The target is 7-cyano-7-deazaguanine synthase from Neisseria meningitidis.

Target sequence: MSNQKALVIFSGGQDSTTCLIQAIQTYGRENVQAITFQYGQRHAVELERARWIAQDLGVKQTVLDLSLMRQITHNALMDDTAAIETAENGVPNTFVDGRNALFLLYAAIYAKGQGIRHIIAGVCETDFSGYPDCRDVFVKSMNVTLNLAMDYDFQIHTPLMYLTKAQTWALADEMGALDYIREQTHTCYNGIVGGCRECPSCILRERGLAEYLESKKAV

Starting minibinder: GHHHESPAARRARKATERLINRLIEQAAERIDAYRKAGPTARNKRIVEELQGLIKFLMALYMAVEDLGQ

Predicted complex (target, then binder):
Amino acid sequence: MSNQKALVIFSGGQDSTTCLIQAIQTYGRENVQAITFQYGQRHAVELERARWIAQDLGVKQTVLDLSLMRQITHNALMDDTAAIETAENGVPNTFVDGRNALFLLYAAIYAKGQGIRHIIAGVCETDFSGYPDCRDVFVKSMNVTLNLAMDYDFQIHTPLMYLTKAQTWALADEMGALDYIREQTHTCYNGIVGGCRECPSCILRERGLAEYLESKKAV
Amino acid sequence: GHHHESPAARRARKATERLINRLIEQAAERIDAYRKAGPTARNKRIVEELQGLIKFLMALYMAVEDLGQ
């Protein structure tokens, strides 16, 4: 019997839930754990959704409280929402730079303590926002860095890295999870499970779903 | 706490949010078109600039939404 175990960085959104379900099918449910990070407002509904999904799927979940980040990011963000500031290049910054580096580090610390070598992150380079800590080269650099720093052979997987949103929905459908992910996950800026159909996150999510469903009809 | 926005102010805010979302959708459509046209250096640069525009528009949406908080 293989002792292959996996840790999924899990937020309860579309992408991380797709990765969690894929991990369950790849490694077996009892060999998969989820790690969820808590650090902000508007994430109360997201965190509760992440808890519900992990429990419903029968996956052990560890929630790590990163509220201490507020001590060093408070001036850059509003307490309960991302702050909007104009960066030196004139582009507003609504995201904490390098957050995925922090998540990968904490996931690696937890994974090594659990004897887990496989770490799964739902980041993708093909999104419409192009954040630097979602790029393949960044994740590969972090894998090398963590293996060196911790003297451990982590393997960081990014199964969605080169998928469009429509292809991510196609993957969910291939796994038999399309309706589950559509109905149970949370990516909404307004905190509505299944989406509000008004915020940019929901609009882009629905655009990808519509594109997939249209392509499915043509086959 | 909860914020009590006038109905007129709410209507103006929501109209602004809809405009921002239309611009995001148009930028996403253009990203898709340039990606389908091929992975030339020129097309990749245009996609990167459109991604920057979408990041800006998403930040602007959040700022406008927060005016109603």

Every structure and outcome here is computed, not measured, with each effect drawn from a comparison of predicted interfaces.

In our computational screen, E29P is predicted to weaken binding relative to the starting design, our first running best. E29, on the binder's first helix, only grazes the target's R207, yet the variant has no reliable docked pose. The likely trouble is the backbone, since proline lacks the amide hydrogen that helps hold a helix together.

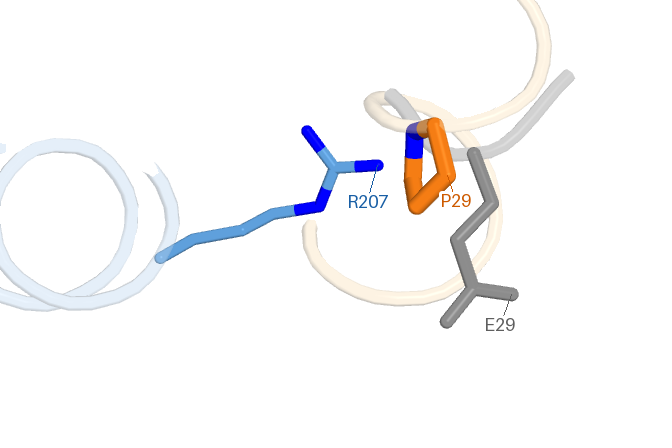
E29P overlaid on the earlier pose near the target's R207, with the old side chain gray, the new one orange and the target blue. These views use one predicted model apiece and draw its polar contacts as dashes; the description keeps to bonds found in a majority of the models.

Carrying A59L, the binder is predicted to bind like the running best, so the edit is not kept. Alanine and leucine at this second-helix position both rest against the target's I84, while the binder's M62 loses touch with the target's R42 in the variant. The extra hydrophobic bulk seems to buy nothing.

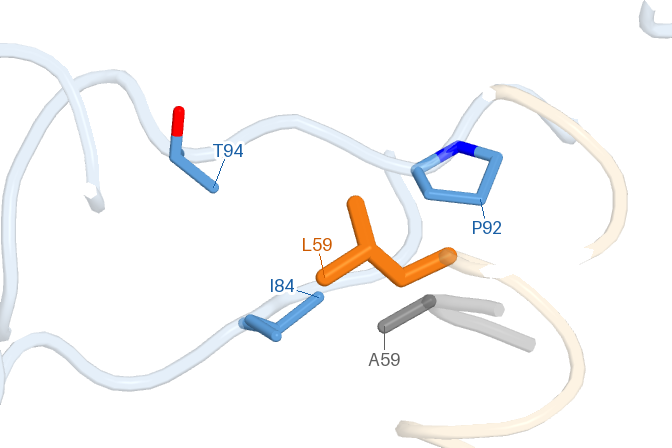
A59L beside the target's I84, P92 and T94.

Set against the running best, D32S/Y61N is predicted to underperform. The binder's D32 forms a salt bridge with the target's R207, and its Y61 lies against the target's Y189, C199 and P200. The variant gives up both the charge and the ring and cannot be placed with confidence; either loss could be responsible.

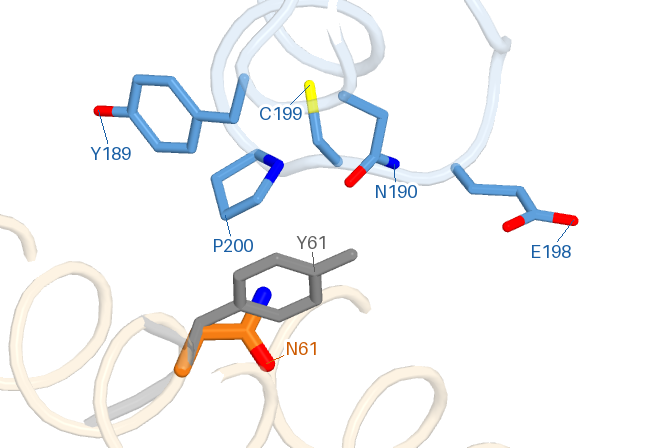
Y61N overlaid on the earlier pose, by the target's Y189, C199 and P200.

For binding to the target, N21F/M62I is predicted to be very harmful. The binder's N21 hydrogen bonds to the backbone of the target's E198, which a phenylalanine side chain cannot do. Its M62 leans on the target's R42 and Y189, where a shorter, branched isoleucine may fit poorly. No dependable pose emerges, and the two effects cannot be separated.

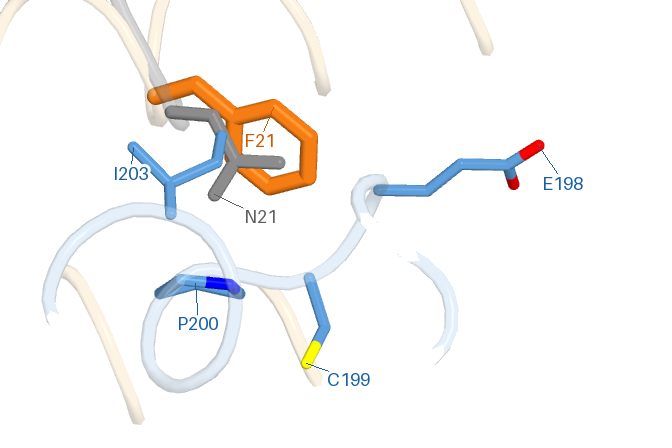
N21F near the target's E198, P200 and I203.

Our screen predicts that R35Q/F56W greatly weakens binding. The binder's R35 hydrogen bonds to the backbone of the target's T126, whereas its F56 has no consistent partner on the target. That makes the lost arginine a natural suspect, though the variant's placement is uncertain and the bulky tryptophan may contribute.

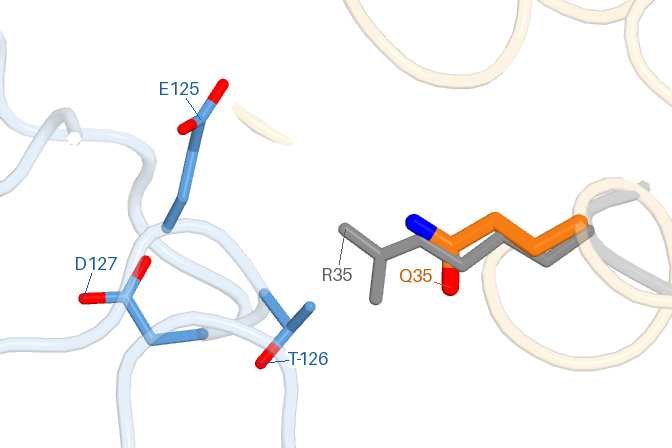
R35Q overlaid on the earlier pose, by the target's E125, T126 and D127.

With Q51S/M58L, the binder is expected to bind worse than the running best. Its Q51 lies along a target loop, hydrogen bonding to the D127 backbone and touching F128, S129 and G130, while its M58 meets the target's P200. Both replacements have less reach, which may be why the variant finds no convincing pose.

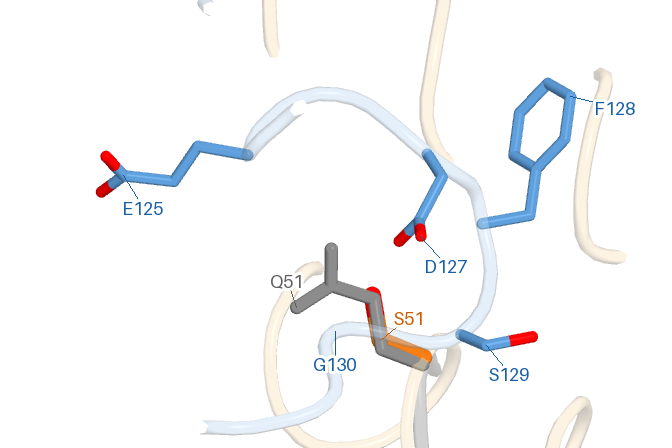
Q51S overlaid on the earlier pose, along the target's D127 to G130.

Compared with the running best, R35K falls short in predicted binding. The variant keeps the positive charge but does not dock reliably, so charge alone appears insufficient here. Arginine's longer reach and flat guanidinium group probably suit the backbone of the target's T126 in a way that neither lysine nor glutamine reproduces.

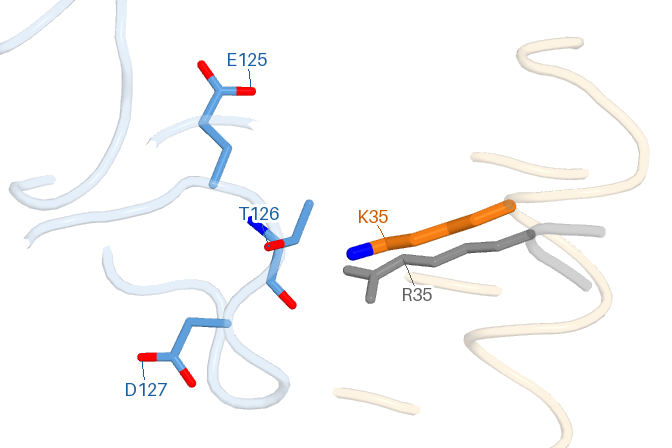
R35K beside the target's E125, T126 and D127.

For target binding, D32W/Q51Y is computed to be harmful. Both original binder residues touch the target's F128, and each also makes a polar link, D32 to the target's R207 and Q51 to its D127 backbone. Large rings might sacrifice those links or crowd the loop, but there is no trustworthy pose to check.

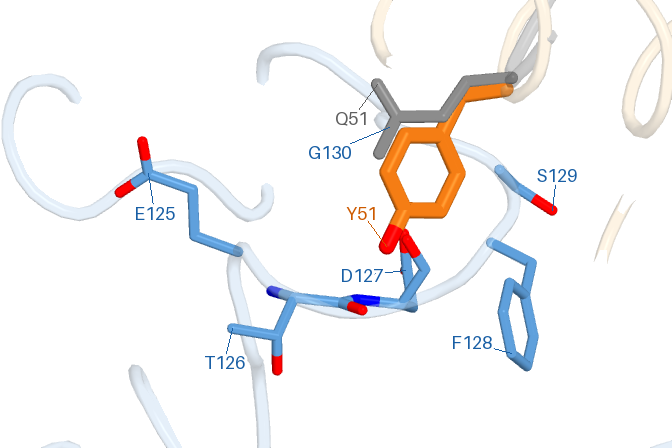
Q51Y overlaid on the earlier pose, along the target's E125 to G130.

In the screen, A28M is predicted to weaken binding. The binder's small A28 sits directly against the target's F128. The variant's position is unresolved, but a plausible reading is that methionine needs more room than this close approach of the first helix allows.

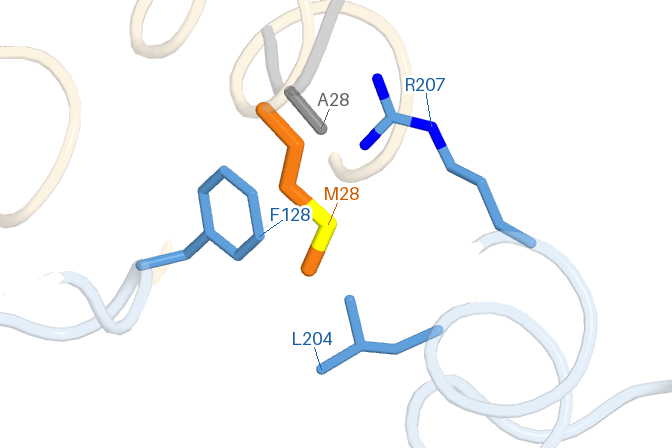
A28M among the target's F128, L204 and R207.

Carrying Y61W, the binder is predicted to bind better than the running best, and takes its place. Tryptophan covers the same target residues as tyrosine, Y189, C199 and P200, and its broader ring probably fits that surface more fully. Nearby, the binder's D66 gains a hydrogen bond to the target's Y189, although its M62 no longer touches the target's R42.

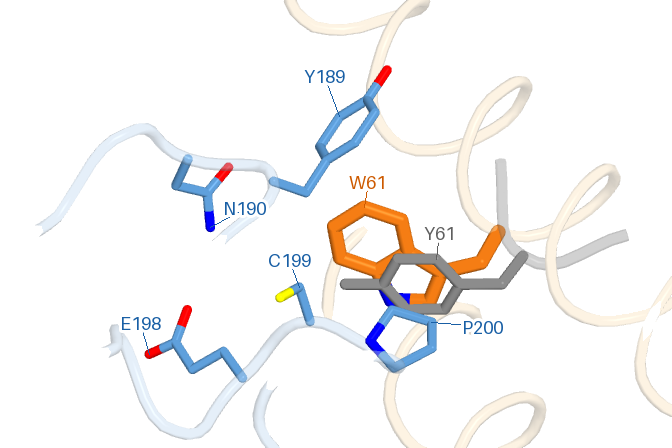
Y61W against the target's Y189, C199 and P200.

Against the new running best, A28S/Q51N is predicted to underperform badly. Both binder positions lose their hold on the target's F128: S28 only brushes the target's L204 and R207, and N51 skims its S129 without bonding to the D127 backbone. The binder's I31 and D32 also come away from F128, and its K55 from S129. Two modest edits seem to loosen the grip on the whole loop.

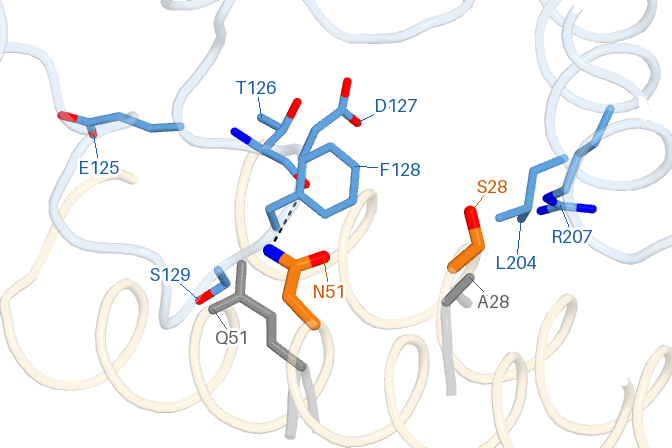
A28S/Q51N with the target's D127, F128, S129, L204 and R207.

For binding to the target, K55F is modelled as very harmful. The binder's K55 runs alongside the target's S129 and Y131, offering a flexible stalk with a charged tip. A rigid, nonpolar ring may be a poor match for the loop's polar groups, though the variant yields no reliable pose to confirm it.

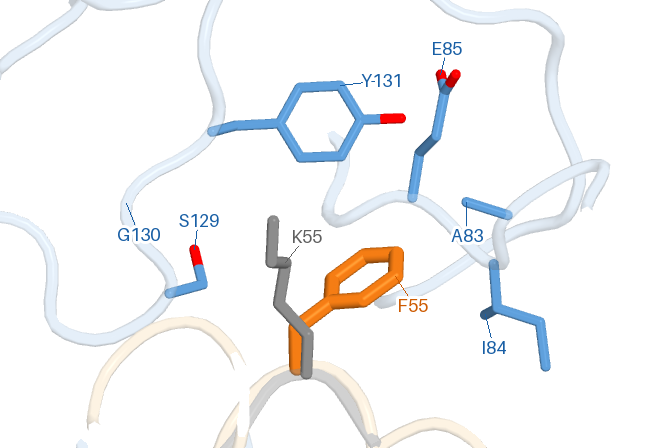
K55F near the target's I84, S129, G130 and Y131.

Our screen predicts that E48R/E65H strengthens binding, and both edits join Y61W in the running best. The binder's E65 hardly reached the target, whereas H65 rests on the target's Y189 and hydrogen bonds to its N190. The binder's E48 had no stable contact, and R48 now lies against the target's R135 despite their like charges. The histidine is easier to rationalize, but neither edit is tested alone.

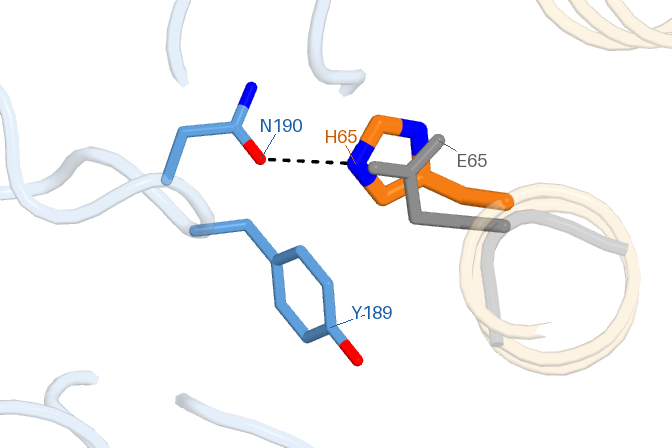
E65H beside the target's Y189 and N190.

With E25W/Q51H, the binder is expected to bind worse than the running best. W25 keeps glutamate's contact with the target's I203 and adds R207, which the binder's A28 and E29 now also engage. H51 preserves the bond to the target's D127 backbone but loses S129. The binder's D32 and R48 also part from the target's F128 and R135, respectively, so losses along the loop may outweigh the gains.

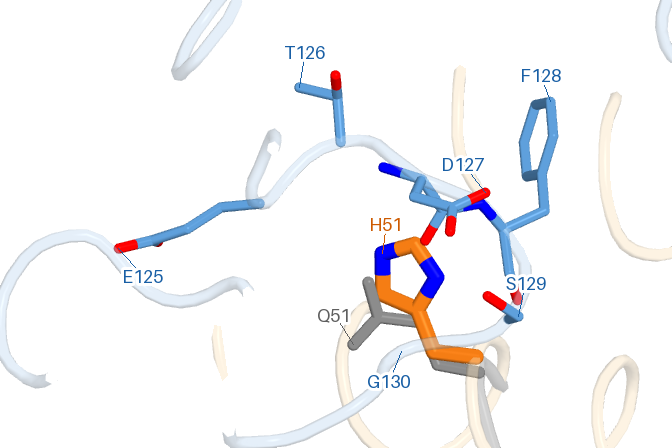
Q51H along the target's E125 to G130.

Set against the running best, Q51I falls far behind in predicted binding. Isoleucine still touches the target's F128 but gives up the D127 backbone bond and the contacts with S129 and G130. The binder's A28 again gains the target's R207, while its D32 and R48 lose the same packing as before. This lone edit suggests that glutamine's combination of length and polar tip matters, consistent with every other replacement tried here.

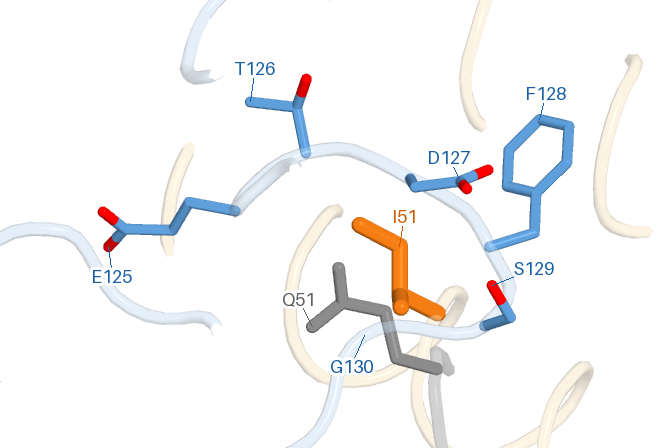
Q51I by the target's D127, F128, S129 and G130.

For target binding, K55S/M58H is predicted to be harmful. S55 hydrogen bonds to the backbone of the target's S129 but loses lysine's packing against S129 and Y131. H58 meets the target's P200 as methionine did, and the binder's Q51 gains a bond to the target's E125 backbone. The new bonds apparently cannot offset the lost packing, the more polar residue against proline, or both.

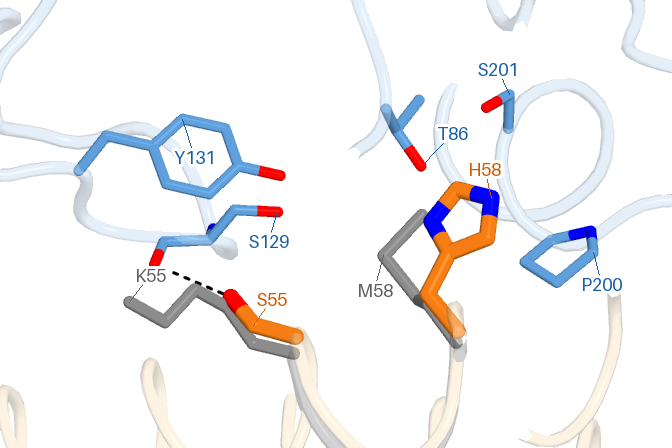
K55S/M58H with the target's S129, Y131 and P200.

In our computational screen, E25L/K55R is predicted to strengthen binding, and the variant becomes the running best. L25 meets the target's I203 as glutamate did, now pairing one hydrophobic side chain with another. R55 retains lysine's contacts with the target's S129 and Y131 and adds hydrogen bonds to the S129 and G130 backbone, despite the positive R135 close by. Either edit, or both, could supply the gain.

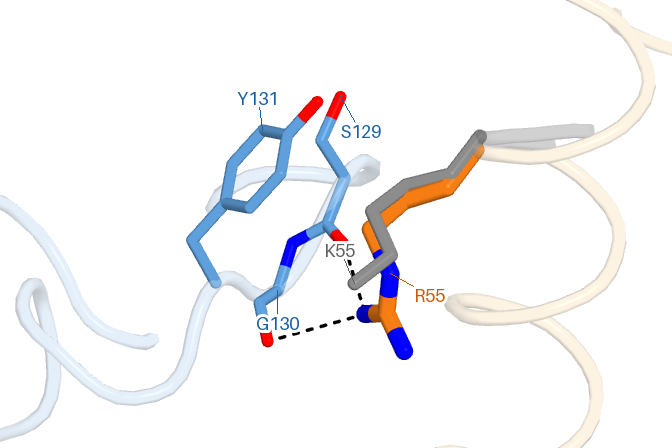
K55R against the target's S129, G130 and Y131.

The best design overall carries E25L/E48R/K55R/Y61W/E65H. Its interface is modelled with confidence, and it is predicted to bind far better than the start.

Final sequence: GHHHESPAARRARKATERLINRLILQAAERIDAYRKAGPTARNKRIVRELQGLIRFLMALWMAVHDLGQ

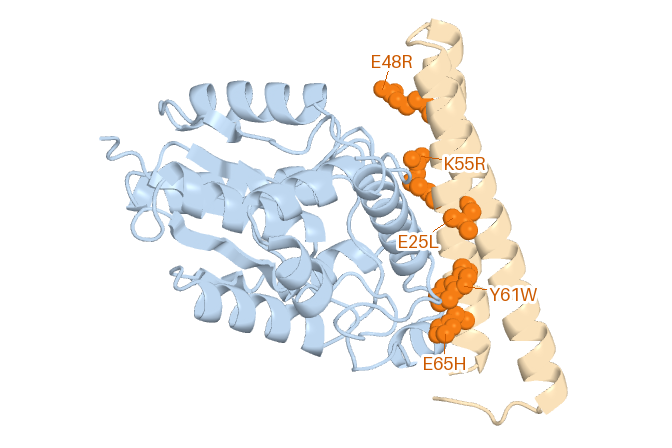
The final complex, with the target pale blue, the binder pale orange and side chains that differ from the start as orange spheres.

The predictions favor a binder that fits closely around the target's F128 and hydrogen bonds to the backbone of the surrounding loop. On the binder, that means a small A28, hydrophobic I31 and I54, and long polar side chains at R35, Q51 and R55. Along the target's helical surface, they favor a design with L25 against the target's I203 and an acidic D32 paired with its R207, while the binder's K14 and N21 hold the nearby E198.

At the target's Y189, C199 and P200, the preference is for a broad aromatic ring at binder position 61, flanked by M58 and M62, with H65 and D66 supplying hydrogen bonds. The predictions argue against proline within the first helix, bulk at 28, lysine at 35, phenylalanine at 55, and trading away the glutamine at 51.